# Designing a minibinder for the gliding motility lipoprotein GldH

The target was the gliding motility lipoprotein GldH from Salibacter.

Target sequence: MVRTRNKVLSLLSVVLALSITSCNDNVVFQDSVEMKKTVWHYNEPAEFEFSMKDSINHYDMLVNIRNGTDYAYNNMWLFVTYEYPNDSVFTDTVECPLAYSNGEWIGSGIGDVVDNLVMFKQDVRFPKAGDYKVSIRHGMRNDNLKAVHSIGLRVQHAL

Starting binder sequence: MSAEDLALLRKYYSPEQVERLAAAAADPEKREQFEELLERVKRADEEGINQDDQLRFYASLFQQPKP

Here is the predicted structure of the unmutated complex.
């Protein structure tokens, strides 16, 4: 009785742990590109490649921006270029707010780095299963955008 | 902004973007940059547009320096 109960409790703990690790993991793709010397040049896009296995589910797409506290603007403009499995190409223009009008950072972080997660696509379907490429460039006036530590892409199941 | 200019901008920009551009045209701080954008759009309309330049110049009108 006691040994059987302990074995059942151990199995329940394993099941709960597996449920926790598999539960609420909506992220299908996440990766980031670090910027050399924290400078993001216009001609050096952050590039991502991921595969989609279906064309019926809905997803959110988010950009992860890690900026230094010395970043000079309240916002960041991005050009997001998608390459579809059929070689169709499409570009979105995205305005990412990073600070309030008074200059306080919206994102969170410790020390000299602010972490931002900005949704730019909501509740979308990928029209075809296959390999997708996403290329992100900044649209700021100066080619060398200072105080950018990394640019990331997240694709997750829509809420 | 003239009706001709507005019709040209509607050819290349979304309604929301055109509305924001019209506000920029009326803003003394953005007027010079707006006029530069308009001249670039007119030239692109005659020669065939470079979308990257048009998008980048639009975005640069609305970058917000920290206070």
């Amino acid at each position: 009785m006691v040994r059987t109960r302990n074995k059942v409790l151990s199995l329940l703990s394993v099941v709960l742990a597996l449920s926790i690790t598999s539960c609420n993991d909506n992220v299908v793709f996440q990766d980031s590109v670090e910027m050399k010397k924290t400078v993001w040049h216009y001609n050096e896009p952050a590039e991502f490649e991921f595969s989609m296995k279906d064309s019926i589910n809905h997803y959110d797409m988010l950009v992860n921006i890690r900026n230094g506290t010395d970043y000079a603007y309240n916002n960041m403009w991005l050009f997001v270029t998608y390459e579809y499995p059929n070689d169709s190409v499409f570009t979105d223009t995205v305005e990412c707010p990073l600070a309030y009008s008074n200059g306080e950072w919206i994102g969170s972080g410790i020390g000299d780095v602010v972490d931002n997660l900005v949704m730019f696509k909501q509740d979308v379907r990928f029209p075809k299963a296959g390999d997708y490429k996403v290329s992100i460039r900044h649209g700021m006036r100066n080619d060398n955008l200072k105080a950018v530590h990394s640019i990331g892409l997240r694709v997750q199941h829509a809420l | 902004m003239s009706a001709e200019d507005l019709a040209l901008l509607r050819k290349y920009y979304s309604p929301e973007q055109v509305e924001r551009l019209a506000a920029a045209a009326a803003d003394p701080e953005k007027r010079e940059q707006f006029e530069e954008l308009l001249e670039r759009v007119k030239r692109a309309d005659e020669e065939g547009i470079n979308q990257d330049d048009q998008l980048r110049f639009y975005a640069s009108l609305f970058q917000q320096p920290k206070p």

All structures and effects on binding described here were computed, and none was measured.

## The fourth helix and the tail

The first design carried Y58N, replacing a tyrosine in the binder's fourth helix that lay against the target's W77. The result was a predicted loss, and the starting sequence remained the template. The complex could not be modelled reliably, but asparagine probably offered too little surface to cover the tryptophan ring.

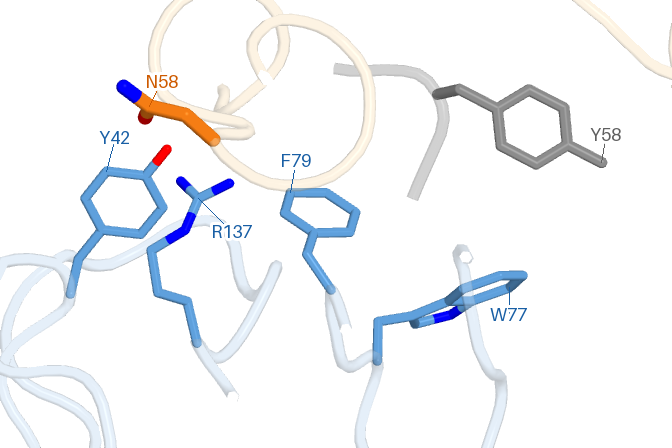
Y58N laid onto the earlier pose near target W77 and F79, with the old side chain gray, the new one orange and target residues blue. Dashes in these pictures mark polar contacts in a single prediction; a bond that most other predictions lack is treated as absent in the text.

K66E reversed a charge in the binder's C-terminal tail. The lysine had rested along target A72, Y73, N74 and W105, hydrogen bonding to the backbones of A72 and G103. A predicted loss followed. No dependable pose emerged, though glutamate would be expected to lack both lysine's reach and its ability to donate a hydrogen bond to G103.

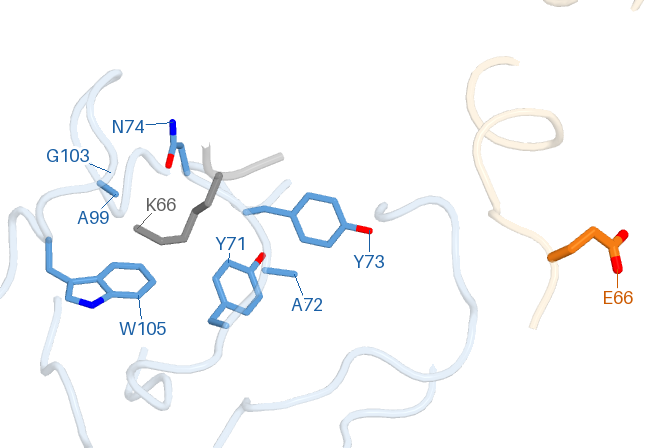
K66E laid onto the earlier pose near target A72, Y73, N74, G103 and W105.

Back in the fourth helix, L55T replaced a leucine that touched target F79. This too gave a predicted loss, with the binder's placement uncertain. Threonine branches close to the backbone and sits poorly in helices, which may have unsettled this segment.

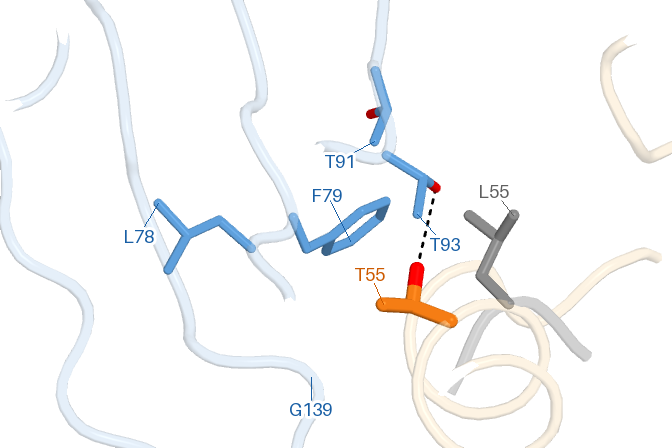
L55T near target F79 and T93.

Q64M altered a tail residue that leaned on target N75 and hydrogen bonded through its backbone to N74 and N75. Predicted binding was essentially unchanged, and the template stayed. The pose was unresolved, but backbone bonds do not require a glutamine side chain, which might explain the tolerance.

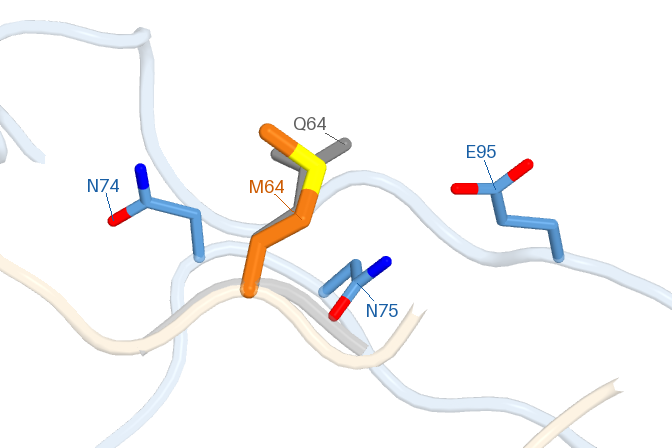
Q64M near target N74, N75 and E95.

L55E put an acidic residue in place of the leucine on target F79. It brought a large predicted gain and became the template. Glutamate kept the F79 contact and added a hydrogen bond to target T93. Its methylene groups could plausibly cover the ring while its tip remained in polar surroundings, although the contacts alone did not establish the cause.

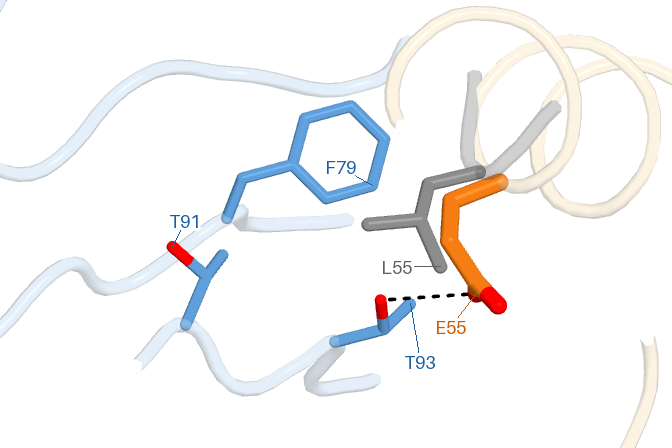
L55E near target F79, T91 and T93.

## Around the target's W77 and N75

R20H/E55W/F62Y changed three interface residues together. Binder R20, in the second helix, had formed a salt bridge with target E95, and E55 had touched F79 and T93. F62, in the fourth helix, had lain on W77, with backbone hydrogen bonds to N75 and W77. The combination produced a large predicted loss and no trustworthy pose. A missing salt bridge, a bulky tryptophan or the added hydroxyl could each have contributed.

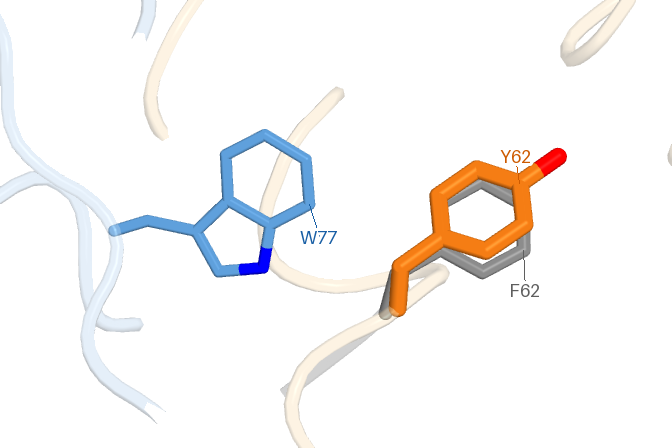
F62Y, one of this design's substitutions, beside target W77.

F62L changed only that phenylalanine on target W77. The predicted loss was again large, and the binder could not be placed with confidence. Hydrophobic character alone was apparently insufficient, perhaps because a flat ring fitted the tryptophan better and held the neighboring backbone bonds in register.

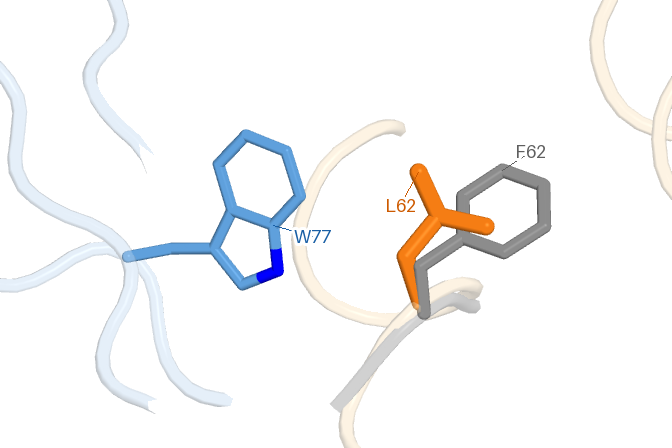
F62L beside target W77.

Q64R lengthened the tail residue that contacted target N74 and N75 and gave it a positive charge. It registered a predicted loss. Arginine preserved those contacts and added a salt bridge to target E95, so the contacts did not account for the result.

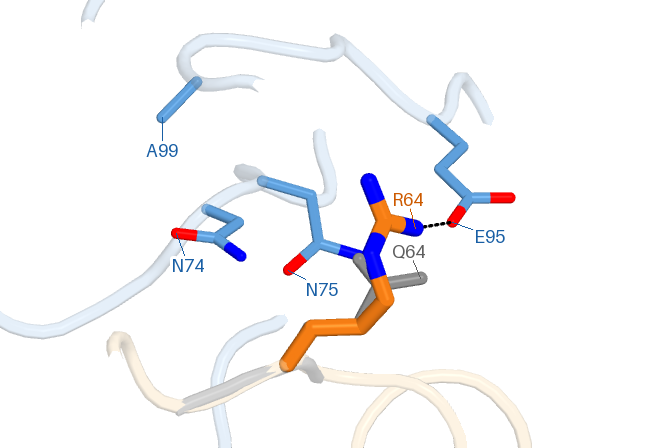
Q64R near target N74, N75 and E95.

L37F/I49D/Q64R combined that substitution beside target N74 and N75 with changes in the binder's third helix and the following loop, where neither L37 nor I49 had touched the target consistently. This yielded a predicted gain, and all three were carried forward. R64 again bridged to E95, while F37 and D49 made no lasting target contact. Elsewhere, binder R56 now touched target G139, and binder R40 approached the similarly charged target R141. Since Q64R alone had been unfavorable, the benefit presumably depended on L37F, I49D or both, perhaps through the binder's own fold.

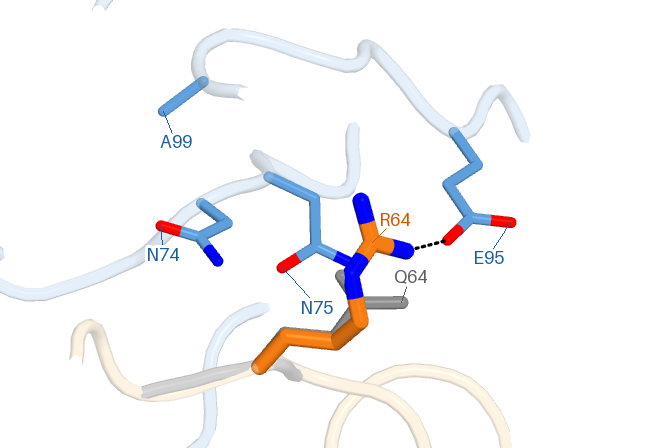
Q64R, one of this design's substitutions, near target N74, N75 and E95.

## The target's G139–D143 loop and the neighboring contacts

S60W greatly enlarged a fourth-helix residue that touched target R141. With a predicted gain, this design took over as the template. The tryptophan lay across M140 and R141 and hydrogen bonded to the backbones of G139 and M140. Binder R56 gave up its contacts with those two residues, and binder E36 lost a salt bridge to R141. The broad ring, with its own hydrogen bond donor, probably more than repaid those losses.

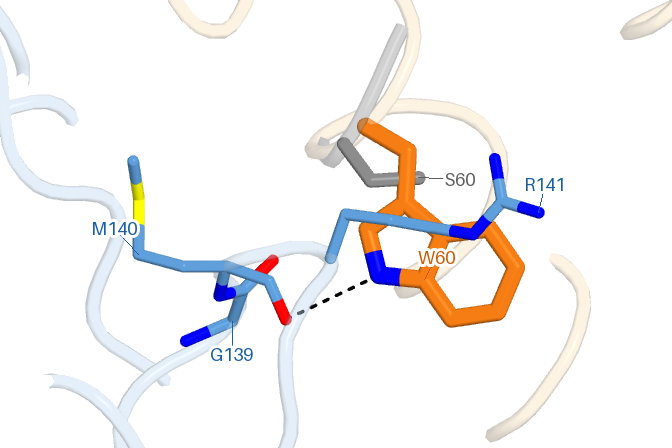
S60W near target G139, M140 and R141.

E55D shortened the glutamate that touched target F79 and hydrogen bonded to T93. The prediction hardly moved, and E55 was retained. Aspartate still met F79 but lost the T93 bond, suggesting that this bond was dispensable, at least in the current template.

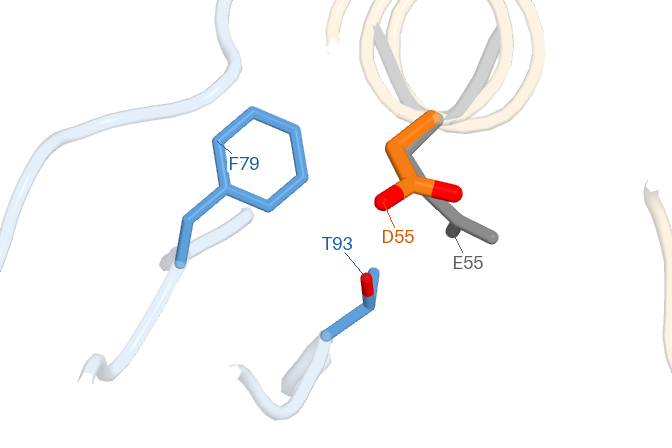
E55D near target F79 and T93.

R64K exchanged one basic residue for another in the tail. In this template, the arginine contacted target N74 and N75 but no longer showed its salt bridge to E95. There was no clear predicted change, so R64 stayed. Lysine kept the backbone bonds and bridged to E95, and binder E36 regained its bridge to target R141, while binder residues 64 and 66 stopped resting against N74. Additional salt bridges were evidently a poor guide to the outcome here.

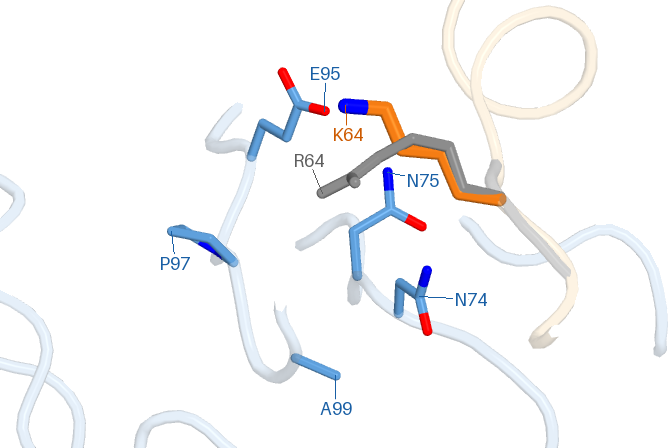
R64K near target N74, N75 and E95.

R56N replaced a fourth-helix arginine that lay against target Y42 and F79 and formed a salt bridge with D143. A large predicted loss resulted. Asparagine retained only F79. Although binder Q63 picked up contact with target R141, E55 lost F79 and W60 lost M140. Arginine's length and charge probably secured both its own partners and the seating of its neighbors.

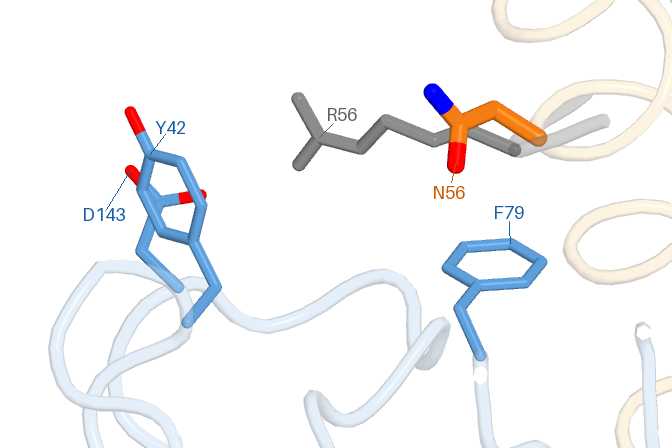
R56N near target Y42, F79 and D143.

## The target's W77 and E95

Y58L put an aliphatic side chain in place of the binder tyrosine on target W77. The design suffered a large predicted loss and had no reliable pose. With both asparagine and leucine unfavorable, the position seemed to need a broad aromatic surface.

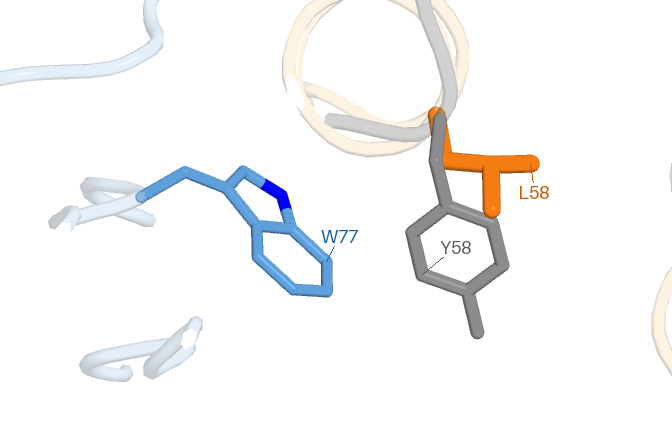
Y58L beside target W77.

R20K kept the positive charge of the second-helix residue that bridged to target E95. The outcome was a predicted loss. Lysine made only marginal contact with E95, so the pairing likely relied on arginine's longer reach and forked guanidinium group.

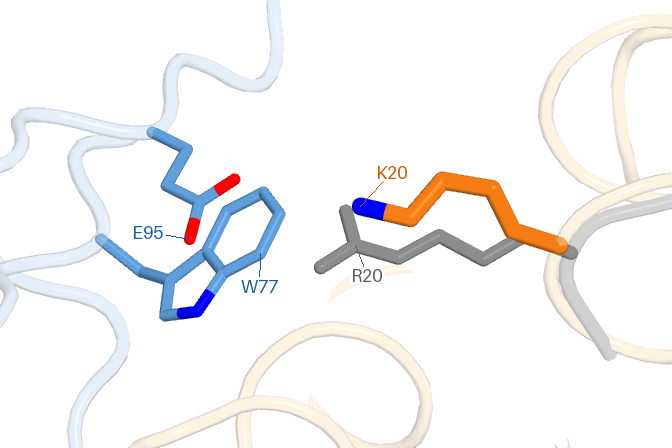
R20K near target W77 and E95.

## The start of the tail and the F79 contact

Q63R changed a binder glutamine that nestled against target Y73 and M140 and hydrogen bonded to the backbone of R141. It caused a large predicted loss. Arginine still touched Y73 and M140 and gained a hydrogen bond to Y73, but it lost the backbone bond and brought its charge close to R141. Binder E55 also left F79, and R56 lost its bridge to D143. Repulsion and crowding may have displaced the adjoining helix.

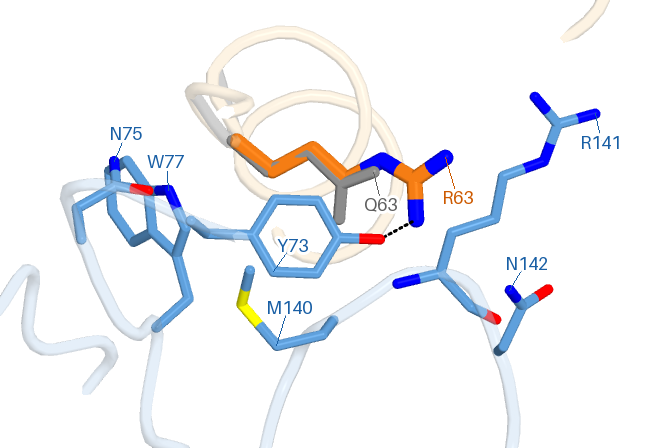
Q63R near target Y73, M140 and R141.

E55D/Q63D/R64K shortened the binder residue on target F79 and T93, made the one against Y73, M140 and R141 acidic, and replaced the arginine beside N74 and N75. Together they gave a large predicted loss, with no convincing pose. E55D and R64K had each been neutral on this template, making Q63D the likeliest cause, though it was never tested alone. Aspartate could not have reproduced glutamine's reach or its amide hydrogen bond donor.

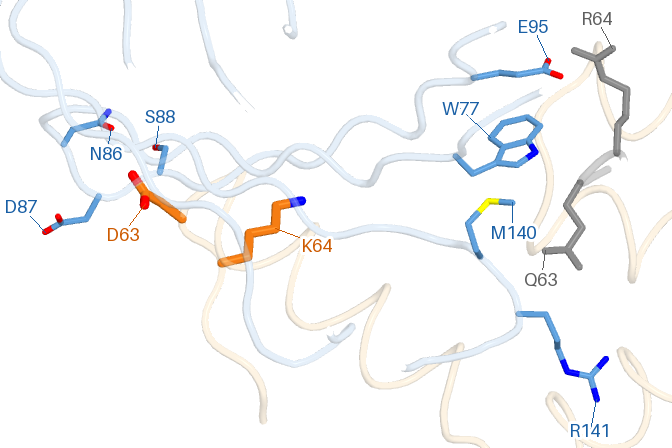
Q63D and R64K laid onto the earlier pose, with target W77, E95, M140 and R141 among the residues drawn.

E55K reversed the charge of the binder residue touching target F79 and T93. Predicted binding held about level, and the template was kept. Like aspartate, lysine maintained the F79 contact without the T93 bond. Neither that bond nor a negative charge therefore seemed essential. The position may simply have suited a charged residue of either sign that could still touch the ring.

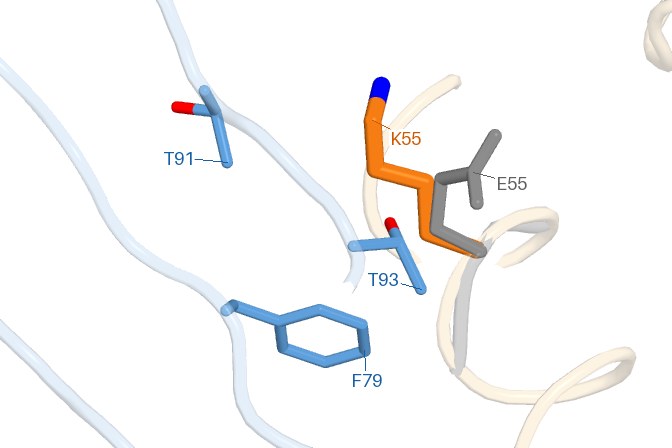
E55K near target F79, T91 and T93.

## What the target wants from a binder

The best design was the template established by S60W, carrying L37F/I49D/L55E/S60W/Q64R. It showed a large predicted gain over the start, with a confidently modelled interface.

Final binder sequence: MSAEDLALLRKYYSPEQVERLAAAAADPEKREQFEEFLERVKRADEEGDNQDDQERFYAWLFQRPKP

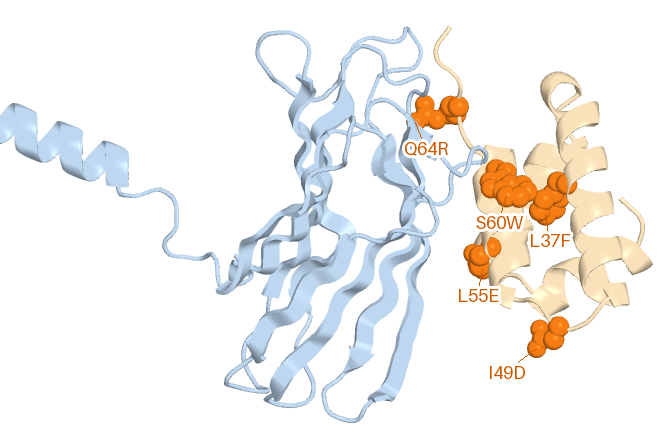
The final complex, with the target pale blue, the binder pale orange and side chains that differ from the start shown as orange spheres.

The predictions favored aromatic rings at binder positions 58 and 62 against the target's W77, and tryptophan at 60 across its M140 and R141. They favored arginine at 56, spanning Y42, F79 and D143, and at 20, reaching E95. In the tail, glutamine was preferred at 63 beside the R141 backbone, and lysine at 66 along A72–N74 and W105. Position 55 accepted glutamate, aspartate or lysine against F79, while position 64 seemed to contribute mainly through its backbone. F37 and D49 were favored as a pair despite lying outside the interface.

The substitutions to avoid, on these predictions, were leucine at 58 or 62, asparagine at 56 or 58, threonine at 55, lysine at 20, glutamate at 66, and arginine or probably aspartate at 63. An extra salt bridge was not in itself enough to improve predicted binding.